Engineer: Which surface does this nanobody cover on its target, a DUF59 domain-containing protein from Alphaproteobacteria?

The target sequence: MGSIVDPALRLSAQRALLGAIYPNFRAIKVTANGSQIVLTVICEAAPDETEIDAVSAAAAEIVADFPHASISEQVIVINGPLPVEDALVAGWVFQRAE

The starting nanobody: EVQLLESGGGEVQPGGSLRLSCAASGFTVSNDPMSWYRQAPGKQREWVSVIFPSGRIFYAESVKGRFTISRDNAKNTLYLQMSSLRAEDTAVYYCVRGFWVRRGNTYTNKRYWGQGTLVTVKP

Computed backbone of the complex, before any changes:
């Protein structure tokens, strides 16, 4: 069981994702382990170059708010049901209506 | 083979300026996110700036207004123009190429690092 994601990180991610969410994105979460931030985007199908660039741009906007942090971004393709997770611990900032 | 060769580091007085260069080969700098990172003695590496293929640019708050990232696509070279330098800017500066790799259903952004160039801002 992890700790609750820092509200500042969640707010930073919410602003970074304005205009950056494509229809292929099913869910997005942001988590941190110490100074390492992870941005995770779950897609329905393999992302194209425009979608990949949008994820990287969002990651840059997030890490710009945290001067001593690093960020790692990843995209996971899941076509089936999403894992059931505790929203406060998982760091979800976007979930597409299915 | 991908190579990133940084240059332009050196000693400078507080308030001074330096321009770092990163000559790239084995890929086209305008096709990938290109970044500068730095590492002060005894500290973790920290991100400084990025320029994306689209031309979008972002800066760490600590360097906004003082540093400018740019690229010259004809020379396949990334630049960092640093001004109003302070003691806390002393670090080894790294040119970094971002690239995506796929393993199964997971795509991860990986980073290829140059050798670094030392910038020393005298006290």
């Amino acid at each position: 069981m992890g700790s609750i994601v820092d509200p500042a990180l969640r707010l930073s991610a919410q602003r970074a994702l304005l205009g950056a969410i494509y229809p292929n994105f099913r869910a997005i979460k942001v988590t941190a382990n110490g100074s390492q931030i992870v941005l995770t985007v779950i897609c329905e199908a393999a992302p194209d170059e425009t979608e990949i660039d949008a994820v990287s741009a969002a990651a840059a906007e997030i890490v710009a708010d945290f001067p001593h942090a690093s960020i790692s971004e990843q995209v996971i393709v899941i076509n089936g049901p999403l894992p059931v997770e505790d929203a406060l611990v998982a760091g979800w900032v976007f979930q597409r209506a299915e | 083979e991908v190579q990133l060769l940084e240059s332009g580091g050196g000693e400078v007085q507080p308030g001074g300026s330096l321009r770092l260069s990163c000559a790239a080969s084995g890929f086209t700098v305008s096709n990938d996110p290109m970044s500068w990172y730095r590492q002060a003695p005894g500290k973790q590496r920290e991100w400084v700036s990025v320029i994306f293929p689209s031309g979008r640019i972002f800066y760490a708050e600590s360097v906004k207004g003082r540093f400018t990232i740019s690229r010259d696509n004809a020379k396949n070279t990334l630049y960092l123009q640093m001004s109003s330098l302070r003691a806390e800017d002393t670090a080894v500066y790294y040119c970094v190429r971002g690239f995506w790799v796929r393993r199964g259903n997971t795509y991860t952004n990986k980073r290829y690092w140059g050798q670094g160039t030392l910038v020393t801002v005298k006290p």

Analyst: It covers one face of a helix and the strand beside it. The binder's CDR2 and framework rest on the helix, while CDR3 pairs with the strand through backbone hydrogen bonds. All structures and shifts in binding here are computed, not measured. Numbering is sequential along each chain, with no antibody scheme.

Engineer: The first mutant changes binder Trp100 to Val and Tyr107 to Leu, both in CDR3. What happens?

Analyst: Trp100 lies between helix and strand, against target Ile52, Val55, Glu73, Gln74 and Val75, and hydrogen-bonds to Ser56. Tyr107 touches target Pro47, Val75 and Val77, pairing backbones with Val75. The modelled interaction gets far weaker, and no reliable pose emerges. Lost aromatic packing is a plausible cause, but neither change can be singled out.

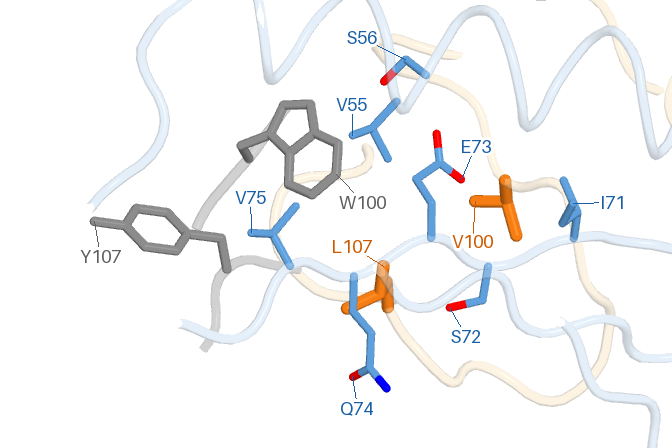
Trp100 to Val and Tyr107 to Leu, overlaid on the parent pose near target Val55, Ser56 and Val75, with old side chains gray, new ones orange and target residues blue. Throughout, dashed lines are the polar contacts of just the one model drawn; the description keeps to bonds found in a majority of the models.

Engineer: What about Trp100 to Val with Asn105 to Ala?

Analyst: Trp100 bridges helix and strand, and Asn105, also in CDR3, touches target Val77 and pairs with its backbone. This mutant is predicted to bind worse. Ala105 keeps both contacts, and binder Asn109 gains a hydrogen bond to target Glu73, but Val100 only grazes target Ile52. That suggests valine is too short to replace the indole ring.

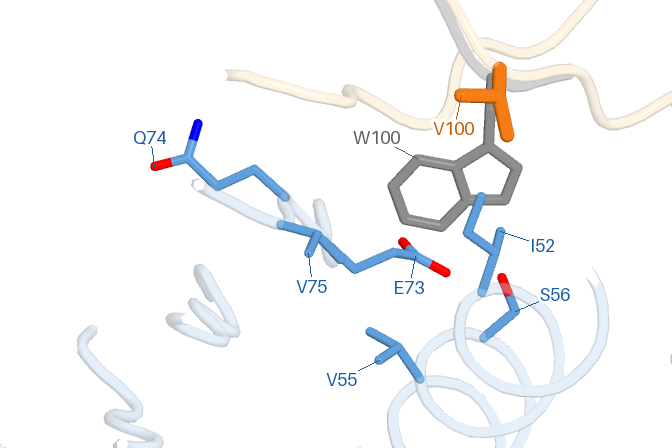
Trp100 to Val, with target Ile52, Val55, Ser56 and Val75.

Engineer: And Thr106 to Ile?

Analyst: This CDR3 threonine only brushes target Gln74, Val75 and Ile76. The change is favored by the calculation, so it enters the parent sequence, the best design so far, on which later mutants build. Ile106 settles against target Ile76, probably burying more nonpolar surface on the strand.

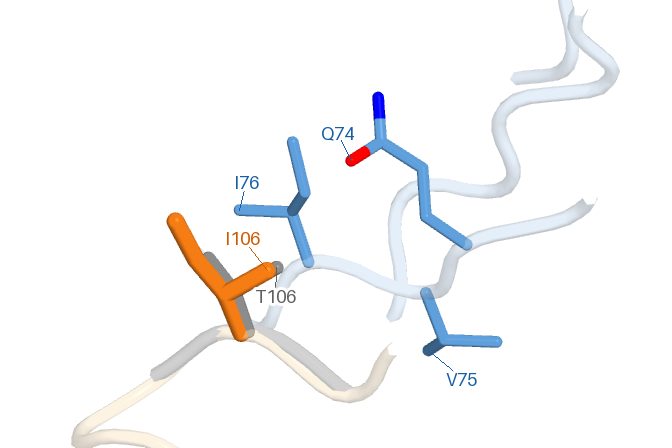
Thr106 to Ile, beside target Gln74, Val75 and Ile76.

Engineer: In CDR2, what does Arg56 to Tyr do?

Analyst: Arg56 has just a glancing contact with target Ala57. Predicted binding is about the same, and the parent sequence stays. The tyrosine finds no lasting partner, which suggests a peripheral position.

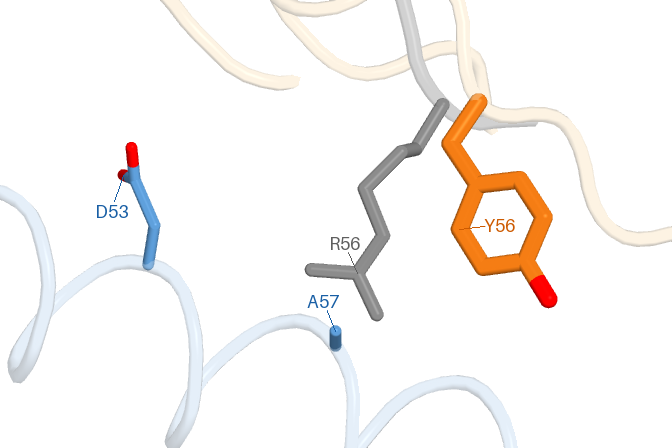
Arg56 to Tyr, near target Asp53 and Ala57.

Engineer: How does Trp100 to Asn fare alone?

Analyst: It replaces the ring that reaches from target Ile52 across to Val75, and the result is a predicted loss. Asn100 hardly reaches Ile52, although the binder's framework Trp47 gains a backbone hydrogen bond with target Pro67. A small polar amide probably leaves this largely nonpolar space unfilled.

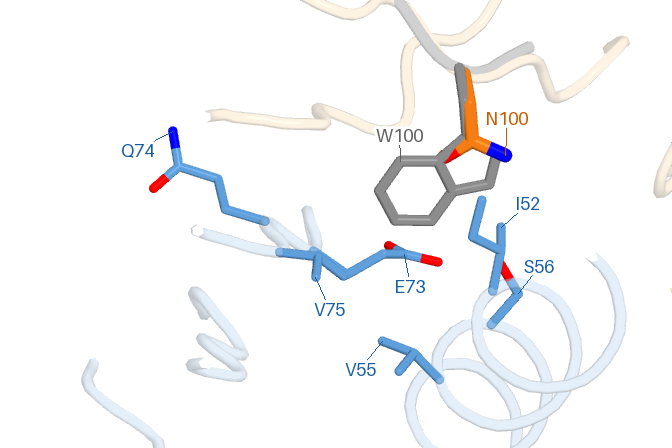
Trp100 to Asn, among target Ile52, Val55, Ser56 and Val75.

Engineer: Suppose Phe52 to Leu comes with Asn105 to Arg.

Analyst: Binder Phe52, in CDR2, rests on target Ser56, Ala57 and Ala60, while Asn105 touches target Val77 and hydrogen-bonds to its backbone. The pair is strongly disfavored by the calculation. The binder cannot be placed with confidence, so contacts do not reveal which change is responsible.

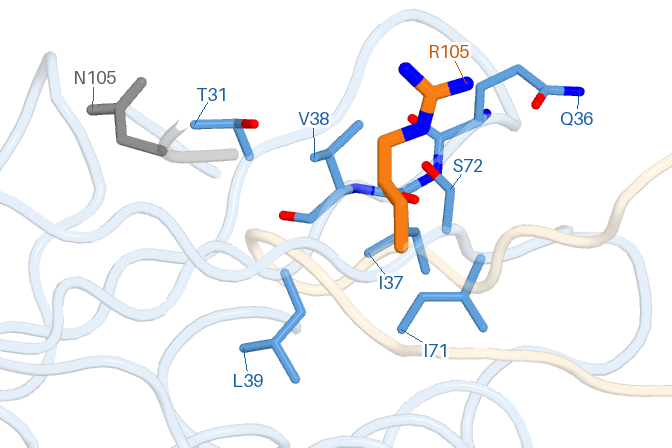
Asn105 to Arg, with the mutant overlaid on the parent pose and target Gln36, Val38 and Ile71 among the residues drawn.

Engineer: What about Arg111 to Trp?

Analyst: Arg111, in CDR3, forms a salt bridge with target Glu73 and a hydrogen bond to the backbone of Ile71. The change is predicted to destabilize the complex. Trp111 merely skims both residues, though binder Trp47 picks up the backbone bond with target Pro67. A neutral ring presumably cannot replace the charge pairing.

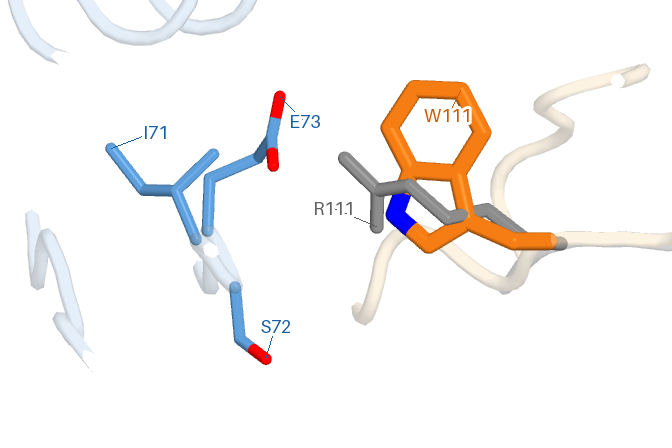
Arg111 to Trp, beside target Ile71, Ser72 and Glu73.

Engineer: And Trp100 to Leu together with Tyr107 to Leu?

Analyst: Both aromatic residues touch target Val75, with Trp100 extending to the helix and Tyr107 to Pro47. The predicted loss is large, with no dependable pose. Leucine is hydrophobic but likely lacks the broad surface needed at one or both positions.

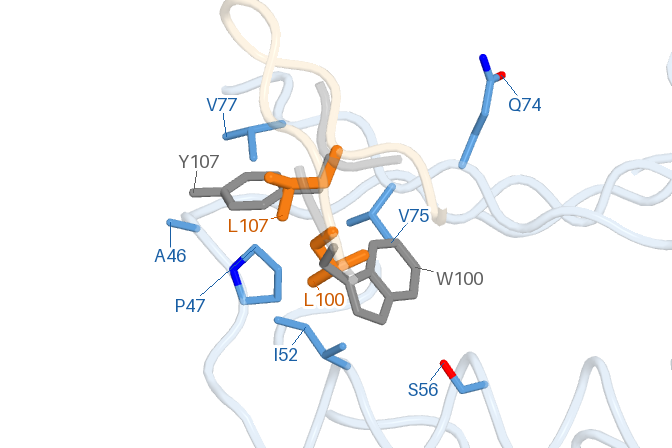
Trp100 to Leu and Tyr107 to Leu, with target Pro47, Ile52, Val75 and Val77.

Engineer: What if Trp100 to Leu is the only change?

Analyst: Then only the ring between the target's helix and strand is replaced. The mutant is predicted to bind far worse, and its placement is uncertain. This change suffices for a large loss, so hydrophobicity alone seems inadequate here. The contacts do not explain why leucine fares worse than asparagine.

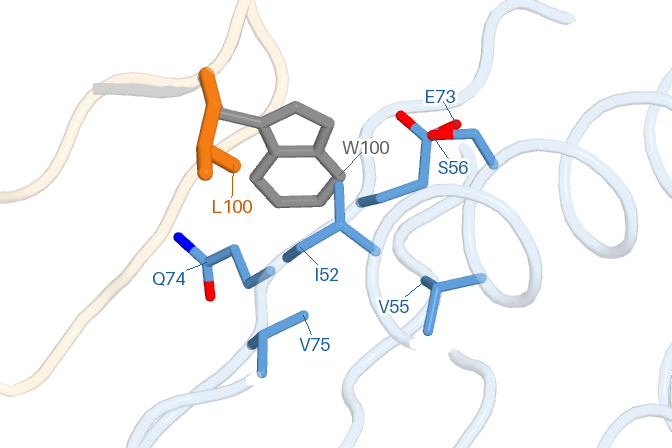
Trp100 to Leu, among target Ile52, Val55, Glu73 and Val75.

Engineer: Back in CDR2, how about Phe58 to Lys?

Analyst: Phe58 lies across target Ala57, Ala60 and Glu61. The modelled interaction is essentially unchanged, so phenylalanine stays. Lys58 touches Glu61 and forms a salt bridge with it, while the alanine contacts disappear, as does binder Arg111's bond to target Ile71. The new charge pair may roughly offset those losses.

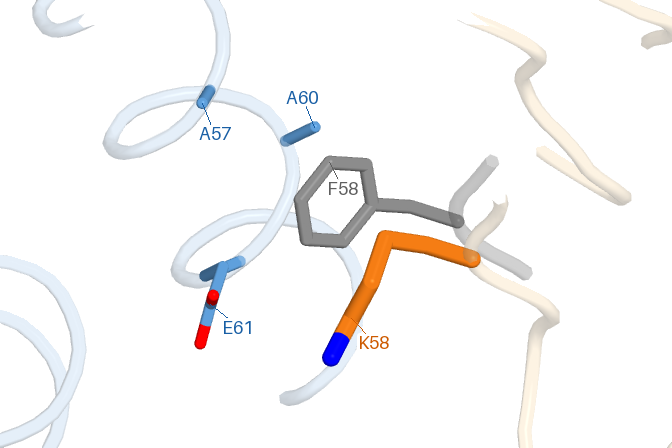
Phe58 to Lys, facing target Ala57, Ala60 and Glu61.

Engineer: What comes of Arg103 to Asp with Ile106 to Gln?

Analyst: Arg103, in CDR3, has no persistent target contact, and Ile106 leans on target Ile76. The pair brings a predicted gain, and both changes join the parent sequence. Gln106 hydrogen-bonds to target Gln74, and binder Trp47 gains the backbone bond with target Pro67. Asp103 has no steady partner either. The new bonds may help, or position 103 may act indirectly, but this mutant cannot separate the two.

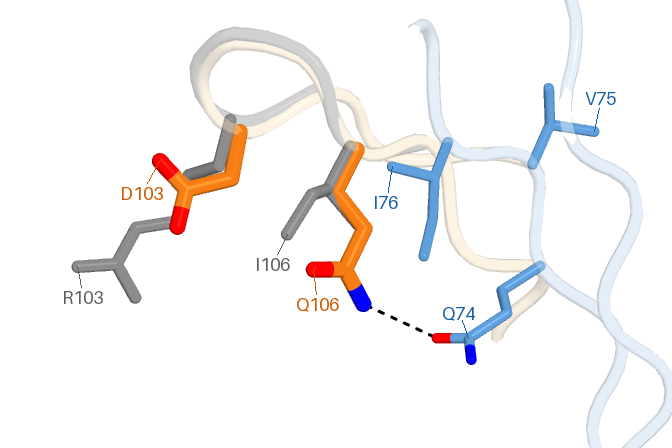
Arg103 to Asp and Ile106 to Gln, with target Gln74, Val75 and Ile76.

Engineer: And Trp100 to Asn plus Arg111 to Val?

Analyst: Both old residues meet target Glu73, Trp100 as part of its broad packing and Arg111 through a salt bridge. The calculation heavily disfavors this mutant and yields no trustworthy pose. Removing the ring and the charge together probably leaves CDR3 poorly anchored.

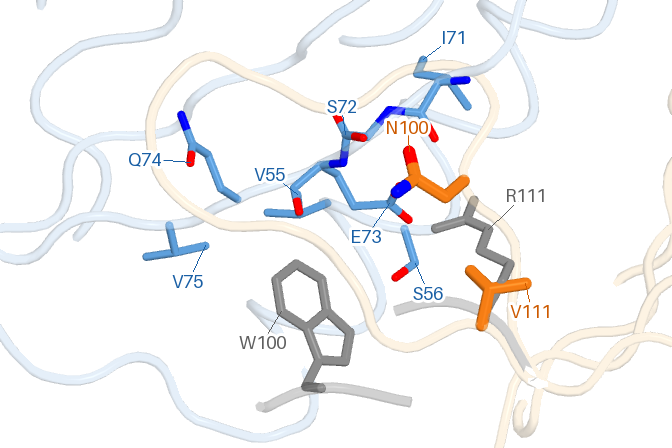
Trp100 to Asn and Arg111 to Val, overlaid on the parent pose near target Val55, Ile71 and Glu73.

Engineer: How about Trp100 to Asp with Gln106 to Leu?

Analyst: Trp100 spans helix and strand, and Gln106 bonds to target Gln74. The modelled interaction becomes much weaker, and the binder adopts a different pose. Asp100 holds no steady contact, while Leu106 grazes target Ser56. A carboxylate likely suits neither the nonpolar site nor nearby Glu73, though its effect is not isolated.

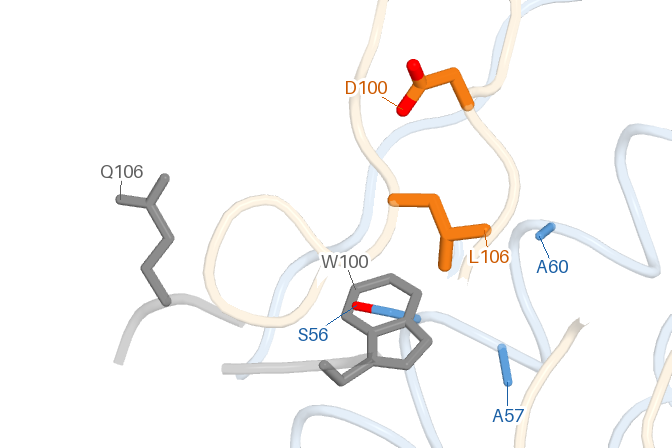
Trp100 to Asp and Gln106 to Leu, with the parent binder overlaid on the mutant pose near target Ser56, Ala57 and Ala60.

Engineer: What does Gln106 to Thr do?

Analyst: It puts the starting residue in place of the amide bonded to target Gln74. Predicted binding holds about level, and Gln106 stays. Thr106 lightly touches target Gln74, Val75 and Ile76, and binder Asn105 loses a hydrogen bond to target Val77. Glutamine's bond thus seems to add little, which points to Asp103 as the source of the earlier gain, for reasons the contacts do not show.

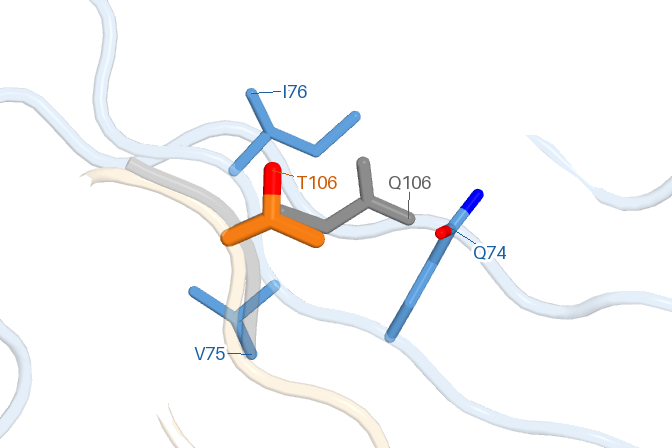
Gln106 to Thr, beside target Gln74, Val75 and Ile76.

Engineer: And Arg111 to Met?

Analyst: In this parent sequence, Arg111 has its salt bridge with target Glu73. The change is predicted to destabilize the complex greatly. Met111 only brushes target Ile71. Methionine is long and flexible but neutral, so the missing positive charge is the likely cause.

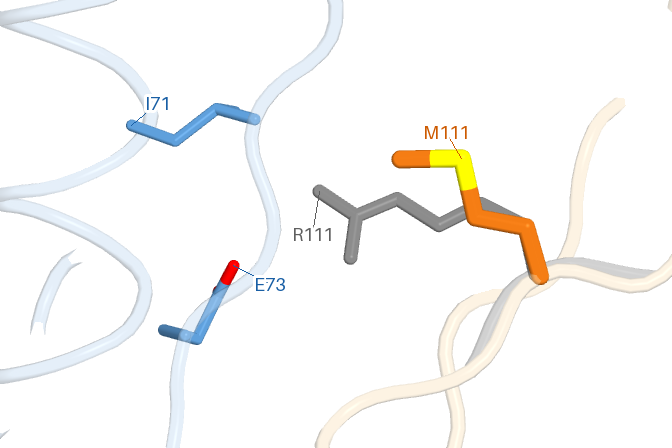
Arg111 to Met, near target Ile71 and Glu73.

Engineer: What happens with Phe52 to Leu by itself?

Analyst: Phe52 sits on the target helix at Ser56, Ala57 and Ala60. This mutant is predicted to bind far better and becomes the parent sequence. Leu52 nestles against target Asp53, Ser56 and Ala57. Binder Ser54 now hydrogen-bonds to Asp53 through both backbone and side chain, and Gln106 adds packing against target Ile76. The smaller side chain may let CDR2 seat more closely. It also casts suspicion on Asn105 to Arg in the earlier pairing, although the parent sequence there differs.

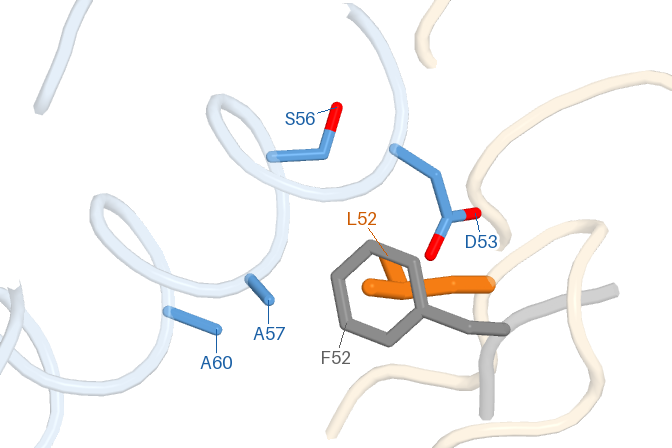
Phe52 to Leu, against target Asp53, Ser56, Ala57 and Ala60.

Engineer: And Leu52 to Thr with Arg111 to Trp?

Analyst: Leu52 covers target Asp53, Ser56 and Ala57, while Arg111 engages target Glu73 and the Ile71 backbone. The outcome is a large predicted loss. Thr52 hydrogen-bonds to Asp53 and touches Ala57, but Trp111 scarcely meets arginine's partners. Binder Arg56 gains contact with target Ala57 and a salt bridge to Glu61, and binder Asn109 adds a hydrogen bond to Glu73. These apparently cannot repay the lost charge pair and leucine packing, whose separate costs here are unknown.

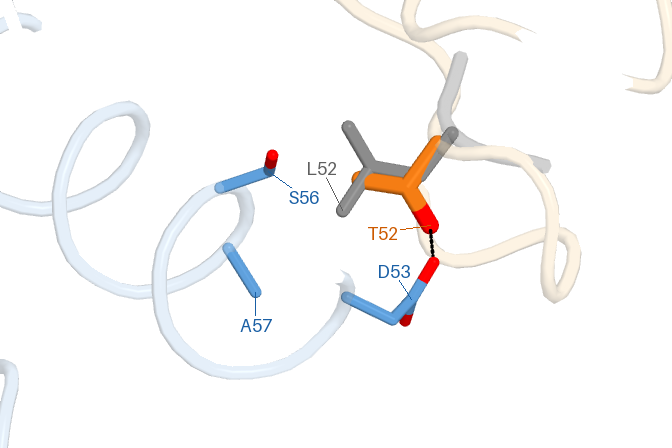
Leu52 to Thr, with target Asp53, Ser56 and Ala57.

Engineer: Which design ranks highest overall?

Analyst: The one carrying Phe52 to Leu, Arg103 to Asp and Thr106 to Gln. It is predicted to bind far better than the start, with a confidently modelled interface.

Its sequence: EVQLLESGGGEVQPGGSLRLSCAASGFTVSNDPMSWYRQAPGKQREWVSVILPSGRIFYAESVKGRFTISRDNAKNTLYLQMSSLRAEDTAVYYCVRGFWVRDGNQYTNKRYWGQGTLVTVKP

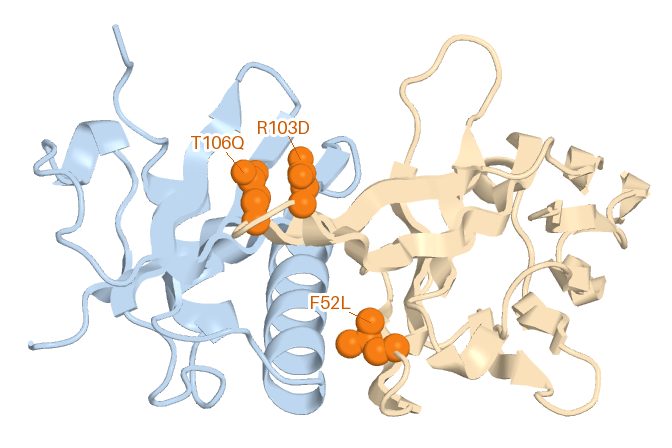
The whole final complex, with the target pale blue, the binder pale orange and the side chains that differ from the start as orange spheres.

Engineer: So what does this target want from a binder?

Analyst: Along the strand, the predictions favor a CDR3 whose Asn105, Tyr107 and Asn109 pair backbones with target Val77, Val75 and Glu73. They favor a large aromatic ring, Trp100, between strand and helix, and a positive charge, Arg111, beside target Glu73.

On the helix, they favor a medium-sized hydrophobic residue, Leu52, with binder Ser54 bonding to target Asp53. Framework Trp47 covers target Val63, Ala64 and Pro67. Binder positions 56, 58 and 106 are more tolerant, and Asp103 appears useful without steady contact.

The calculations argue against shrinking Trp100 or neutralizing Arg111. Leucine at 107, arginine at 105 and threonine at 52 also deserve caution, though each appears only alongside another change.